User: What surface does this minibinder cover on its target, a transglutaminase-like domain-containing protein from Acetobacteraceae?

Target: MALPGVDEGAKRALVAELARGVQPLARNWAIAGSAAMAAVRKRMPLGAGNRFMSDPGAFRGGFDPLGLVTFASELRRVVRSELANREIDALLDSWNIDLNDTTRPTDPKRILVAENTGYLALTQGGGNCQYQAAATFLVLKAAGVRPVDVIYIFTRNGTPRHAVCVIGIQDGFPNPCEPEIARWQPSAVVADTWETDHTEPVSALAARYPAHAHRFLSFARFA

Starting binder: MTIEFLQSLSYVVISYLEAGDEEGAEKYFKYRMRQLADFTEEQLDFLFSIFLDVFYDRYDDFHN

Predicted starting complex, target first:
């Protein structure tokens, strides 16, 4: 399927490049996940690793020239990311892909949307957590790492809270679109480029998003 | 005072710029930035010029 904004030749070249460093690590999910996160971070640097933007106290009492230049560099990253979000949203809308008839995260339409969203995020150089999770999914899938899911996190009343990539959620859930986090196998690892520079155990995600208050929905799964 | 503050600010400033209201964009940008720190007017002019540089470079590539 030809999608607006997606050059299939350029996509194949990009994913092959990024997957090359991840593919030999595929047997170790924590290491493969961290390598994929590093590849994504290099192209999409906005996130938790941006410590300068998270400490405004560094500017109290005025600015020296170096502090201003560093702040300007971070502002440029934020503006670029916001523009990328808008462009990606517009392209996604133009794809006109109806997901209402999909009942499984392994549905080809869900995978198509996730991997091409990830491609757009990597080429635009920005995006929010949803787009970073899709980018991480694309790199891991291209490296042959499986199973891997794009997980959306909502409050119980349906408010979106976050999106992450997770490696190693096992099959067999009664609702494969909502694998209960308390039952994810212990070897599963979280790849959250918005939050960290390396994979985390499931317990770290559960601590940030307690299961009594949140739902964990698998949007797309490469198994 | 976090990435979320600048993301929210950027969303609104970009909306002004897309509507062609650069004067409104500048006023809003400077108002919000002063809530973050004690910037001089010259510093705010510089930072807004960075914002405009990113916006017009990328906007022209995709929309013109």
């Amino acid at each position: 399927m030809a999608l607006p904004g997606v050059d299939e030749g350029a996509k194949r070249a990009l994913v092959a490049e990024l997957a090359r460093g991840v593919q030999p690590l595929a047997r170790n999910w924590a290491i493969a996940g961290s390598a994929a996160m590093a590849a994504v971070r290099k192209r999409m640097p906005l996130g938790a690793g941006n410590r300068f933007m998270s400490d405004p106290g560094a500017f109290r009492g005025g600015f020296d020239p170096l502090g201003l230049v560093t702040f300007a560099s971070e502002l440029r990253r934020v503006v670029r990311s916001e523009l990328a979000n808008r462009e990606i949203d517009a392209l996604l809308d133009s794809w006109n892909i109806d997901l209402n008839d999909t009942t499984r995260p392994t549905d080809p339409k869900r995978i198509l949307v996730a991997e091409n969203t990830g491609y757009l995020a990597l080429t635009q150089g920005g995006g929010n957590c949803q787009y970073q999770a899709a980018a991480t999914f694309l790199v891991l899938k291209a490296a042959g790492v499986r199973p891997v899911d794009v997980i959306y996190i909502f409050t119980r009343n349906g408010t979106p809270r976050h999106a992450v990539c997770v490696i190693g959620i096992q099959d067999g859930f009664p609702n494969p679109c909502e694998p209960e986090i308390a039952r994810w196998q212990p070897s599963a690892v979280v790849a959250d480029t918005w939050e960290t520079d390396h994979t985390e155990p499931v317990s770290a995600l559960a601590a940030r998003y307690p299961a009594h208050a949140h739902r964990f929905l698998s949007f797309a799964r490469f198994a | 005072m976090t990435i979320e503050f600048l993301q929210s600010l950027s969303y609104v400033v970009i909306s002004y710029l897309e509507a062609g209201d650069e004067e409104g964009a500048e006023k809003y940008f400077k108002y919000r930035m002063r809530q973050l720190a004690d910037f001089t007017e010259e510093q705010l002019d510089f930072l807004f010029s960075i914002f405009l540089d990113v916006f017009y470079d990328r906007y022209d590539d995709f929309h013109n």

Model: It covers a largely helical face, where the target's hydrophobic F71, L75, V78, V79 and L83 lie among charged R76, R80, E82 and R86. The binder's first and third helices make most of the contact. All structures and binding effects here are computed from modelled interfaces, not measured.

User: What does the mutant S10A/S15D/F62I do?

Model: It is expected to help, and becomes the working design. In helix 1, D15 turns a hydrogen bond with the target's R86 into a salt bridge, while A10 only grazes the target. In helix 3, I62 gives up phenylalanine's contact with target E87 and Q124. The charge pair is a plausible source of the gain, though no swap is isolated.

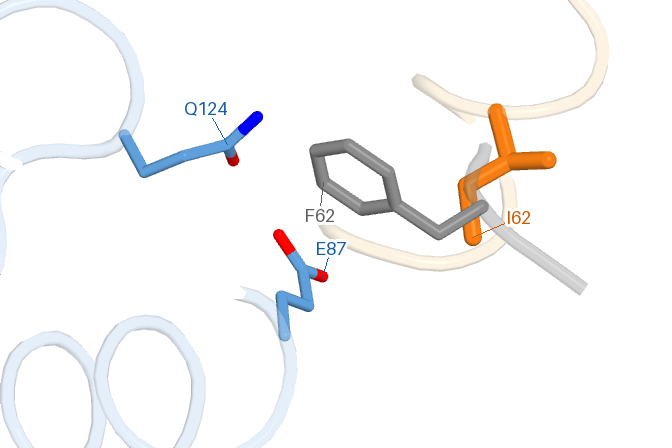
F62I near target E87 and Q124, with the old side chain gray, the new one orange and target residues blue. Here and below, any dashes link polar atoms that lie close in one sampled model; only those that persist from model to model count as bonds in the text.

User: And adding Q7M/L36E/F46Q/R58E?

Model: This is expected to help, so the working design takes these swaps too. The pose shifts. In helix 3, R58 lay against target L83 and hydrogen-bonded to Q124; E58 instead forms salt bridges with target R76 and R80, a natural charge match. M7 settles against target V78 and W194, which glutamine only brushed. E36 loses leucine's contact with target P56, and Q46 keeps little of phenylalanine's with L68 and A72. The swaps share the credit.

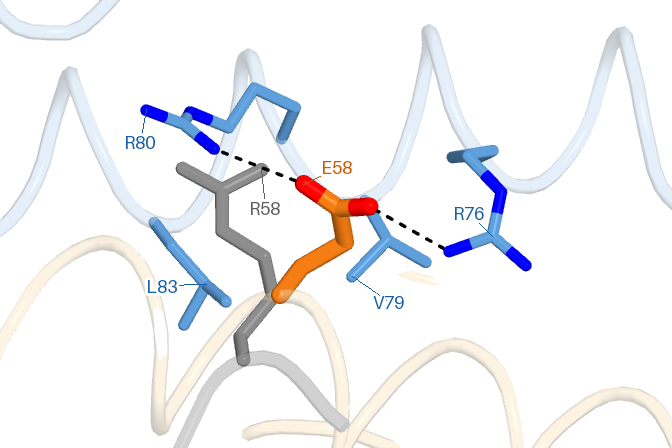
R58E with target R76, V79, R80 and L83, the old binder overlaid on the new pose.

User: What about M1L/I14H/F39M?

Model: That is expected to hurt badly, so the working design stands. Histidine at 14, in helix 1, hydrogen-bonds to target E82 and R86 but loses isoleucine's contact with V79 and L83, probably a poor trade at a hydrophobic spot. In the binder's loops, L1 loses a backbone hydrogen bond to target S54, and M39 weakens contact with target F59.

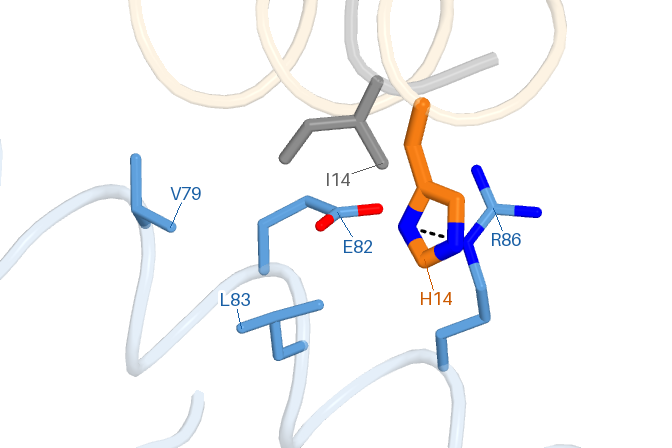
I14H beside target V79, E82, L83 and R86.

User: How does T2D/M7A/E36R/Y59I fare?

Model: It is expected to hurt considerably and is dropped. Alanine at 7 is too short to reach target W194 and scarcely meets V78, the clearest loss. D2 gives up a faint touch on target M53, position 36 stays off the interface, and I59 keeps tyrosine's contact with target L83.

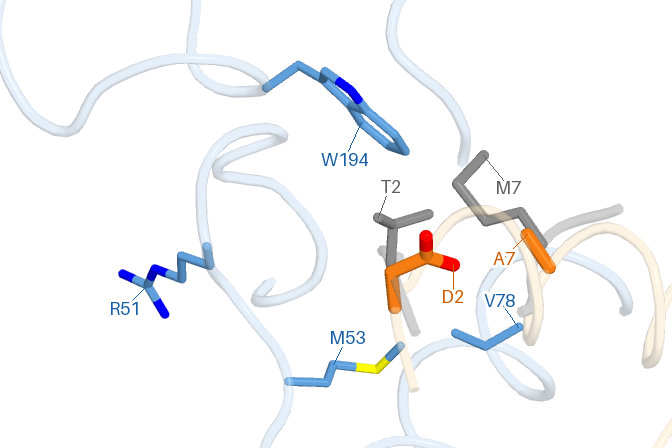
M7A and T2D with target R51, M53, V78 and W194.

User: Next, Y11K/F51L/D61A?

Model: The swaps are expected to hurt a great deal and are not kept. K11, in helix 1, gains a salt bridge with target E82. In helix 3, however, the smaller L51 holds target L75 but loses V79, and A61 cannot make aspartate's salt bridge to target R80.

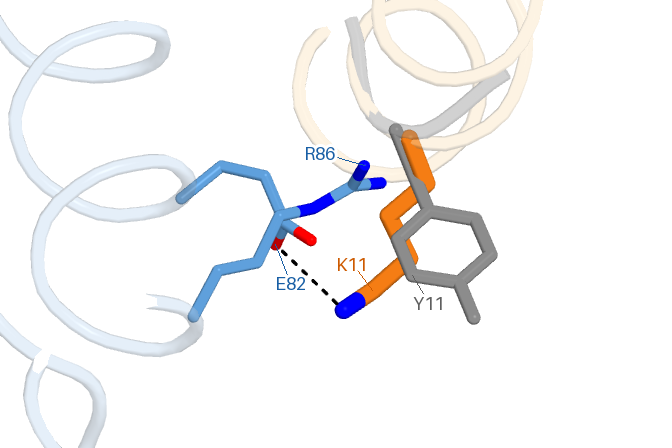
Y11K next to target E82 and R86.

User: What happens with Y11K/F51M/I62F?

Model: Expect it to hurt sharply; the working design stays. K11 keeps tyrosine's contacts without a salt bridge this time, and M51 still meets target L75 and V79. F62 moves to target E87, leaving R80 and L83, where I62 rests in the working design. The binder's I14 and I50 also lose hydrophobic contacts, suggesting a poorer overall fit.

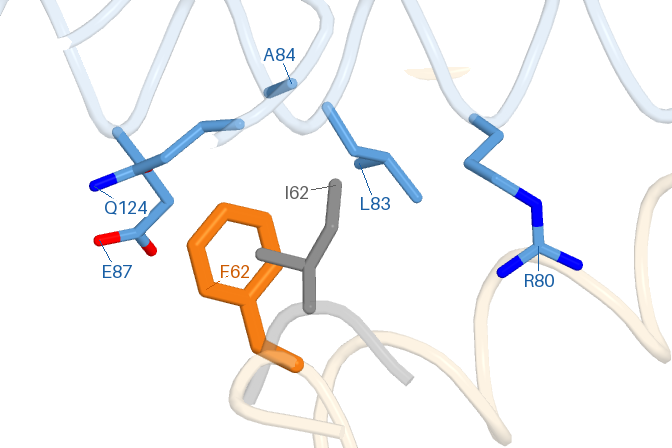
I62F among target R80, L83, A84, E87 and Q124.

User: And Y11I/E36A/F51I/E58M?

Model: This mutant is expected to hurt heavily and is set aside. I11 and I51 retain their predecessors' partners, and A36 makes no steady contact. M58 lies against target R80 and L83 but, being uncharged, forfeits the salt bridges to R76 and R80, a likely cost.

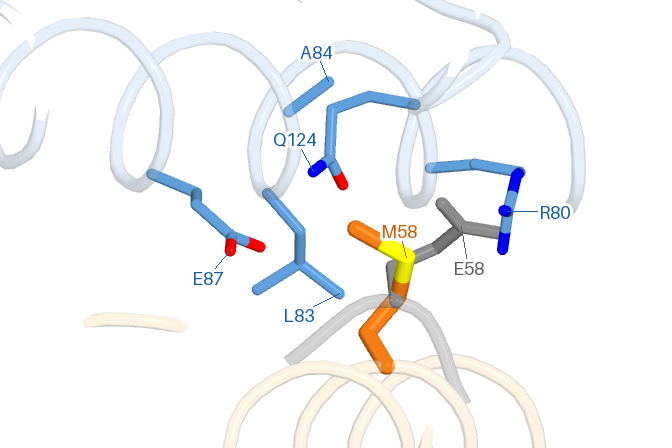
E58M with target R80, L83, A84, E87 and Q124, the old binder overlaid on the new pose.

User: What of M7W/E58A/Y59M?

Model: It is expected to hurt severely, so nothing carries forward. The large W7 keeps methionine's partners, adds target L46 and S81, and hydrogen-bonds to E82, while M59 still meets target L83. But A58 loses the arginine salt bridges, which may outweigh the extra contact.

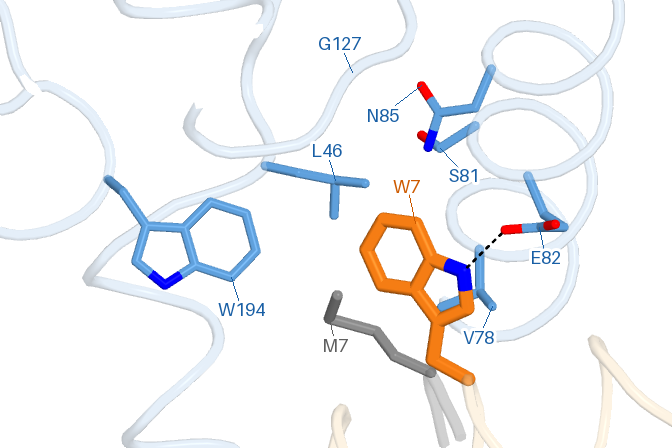
M7W amid target L46, V78, S81, E82, N85, G127 and W194.

User: How about M7Q/F51M/Y59E/I62F?

Model: These are expected to hurt greatly and are discarded. Polar Q7 only skims target V78 and W194, although M51 keeps phenylalanine's partners. E59 and F62 both leave target L83, thinning its hydrophobic cover, and the binder's D57 loses its salt bridge to target R76.

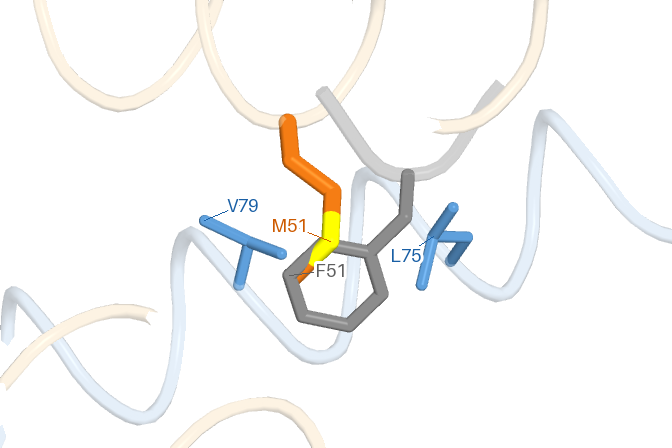
F51M against target L75 and V79.

User: What does M1N/T2W/I14Y/E36K do?

Model: It is expected to hurt substantially, leaving the working design unchanged. W2 gains contact with target P56, F59 and F71, but N1 loses the backbone bond to target S54; K36 stays clear. Y14 keeps target L83 and R86 while losing V79 and E82, and the binder's E18 and D57 lose their salt bridges. Perhaps the ring fits less well than compact isoleucine.

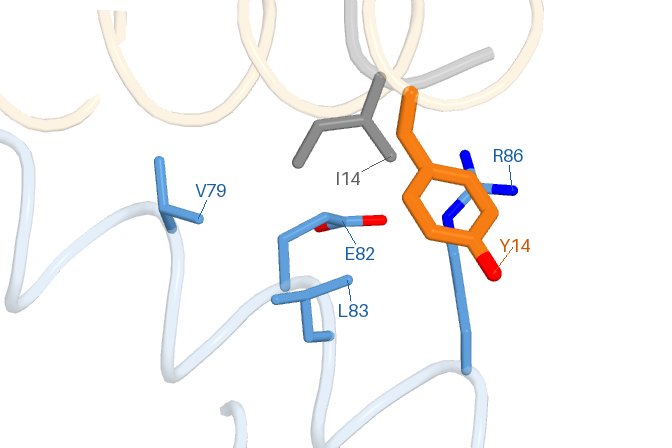
I14Y beside target V79, E82, L83 and R86.

User: And Y11K/I50Q/F51L/E58H?

Model: The mutant is expected to hurt and is not adopted. The pose shifts, though K11 keeps tyrosine's contacts. In helix 3, Q50 trades hydrophobic contact with target L68 and F71 for a hydrogen bond to R76, and L51 loses target L75. H58 moves to target L83, without glutamate's salt bridges.

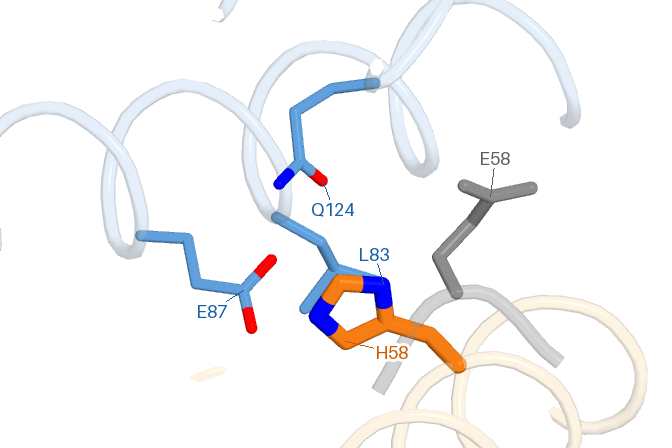
E58H with target L83, E87 and Q124, the old binder overlaid on the new pose.

User: What about M33I/A37G/V54M/F55L?

Model: They are expected to hurt markedly and are left out. In helix 3, the longer M54 reaches target A72 and keeps R76 but loses valine's contact with L75 and V79, which L55 may only partly offset by adding V79 to L83. I33, in helix 2, loses a faint touch on target F71; position 37 has no steady contact either way.

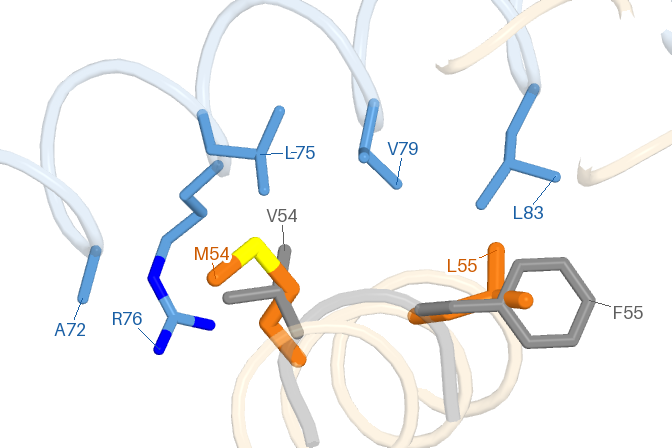
V54M and F55L with target A72, L75, R76, V79 and L83.

User: How does M7Q/E58H/D61K/I62F compare?

Model: It is expected to hurt badly and is passed over. H58 hydrogen-bonds to target E87, but neither it nor K61 can pair with the target's arginines as the acids did. Q7 keeps target W194 but loses V78, and F62 leaves target R80 and L83.

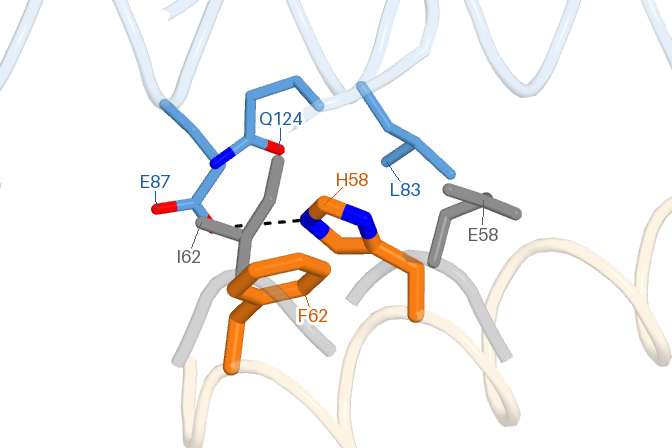
E58H and I62F near target L83, E87 and Q124.

User: And E58H/D61E/I62F?

Model: This is expected to hurt, so it is not kept. H58 again loses the salt bridges, F62 turns to target Q124, and E61 misses target R80 despite keeping its charge. The penalty is smaller than the previous mutant's, possibly because M7 remains and position 61 is not positive.

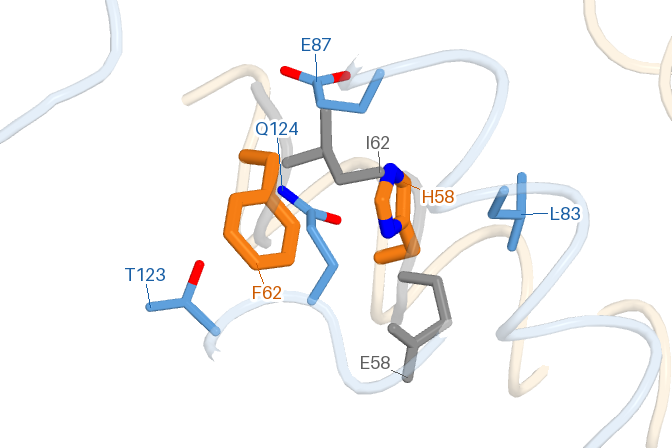
E58H and I62F near target L83, E87, T123 and Q124.

User: What happens with M1S/M7Y/F29I/H63Q?

Model: Those swaps are expected to hurt, and the working design stays. Y7 keeps methionine's partners, adds target L46 and hydrogen-bonds to S81. However, S1 loses target S54 and F59, I29 in helix 2 no longer reaches target F71, and Q63 loses a slight touch on target E87.

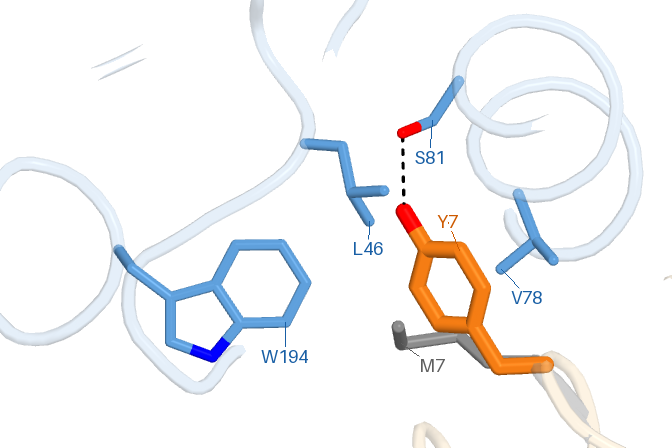
M7Y among target L46, V78, S81 and W194.

User: What about L6I/F29V/F39I/Q43N?

Model: It is expected to hurt and is dropped. In helix 1, I6 exchanges target M53 for F71, L75 and V78. But V29 and I39 lose the contacts their rings made with target F71 and F59, respectively, probably for lack of reach. Position 43 stays marginal.

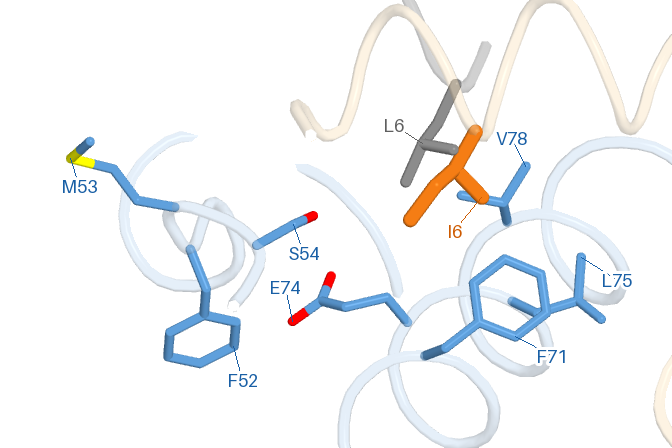
L6I with target F52, M53, S54, F71, E74, L75 and V78.

User: Which design comes out best, and what does this target want?

Model: The best carries S10A/S15D/F62I and Q7M/L36E/F46Q/R58E. It is predicted to bind far better than the start, with a confidently modelled interface.

Final binder: MTIEFLMSLAYVVIDYLEAGDEEGAEKYFKYRMRQEADFTEEQLDQLFSIFLDVFYDEYDDIHN

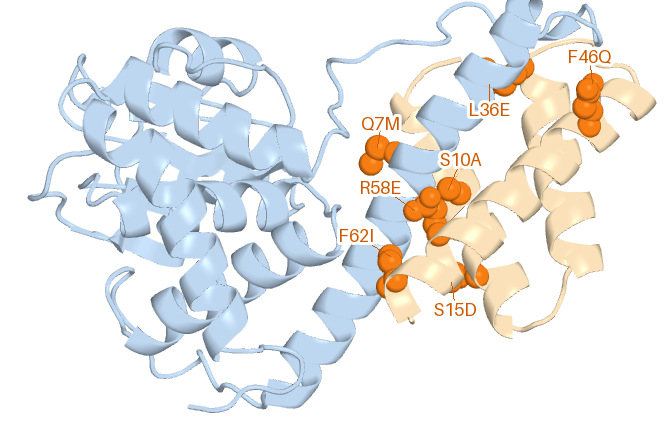
The final complex, target pale blue and binder pale orange, with side chains changed from the start as orange spheres.

The predictions favor a hydrophobic center bordered by acids, though every swap came with others, so individual preferences are inferences. The binder's I14, I50, F51, V54, F55, Y59 and I62 cover the target's nonpolar stretch from L68 to L83. M7 meets target V78 and W194, the rings of F29 and F39 reach target F71 and F59, and M1 and Y11 make backbone hydrogen bonds to target S54 and R86. Binder D15 and E18 pair with target R86, while D57, E58 and D61 pair with target R76 and R80.

The predictions argue against removing those acids, putting small or polar residues at 7, placing rings at 14 or 62, or replacing the aromatics at 11, 29, 39 and 51. Mutants that gained a hydrogen bond or a bulkier contact while giving up these features are all predicted to bind less well.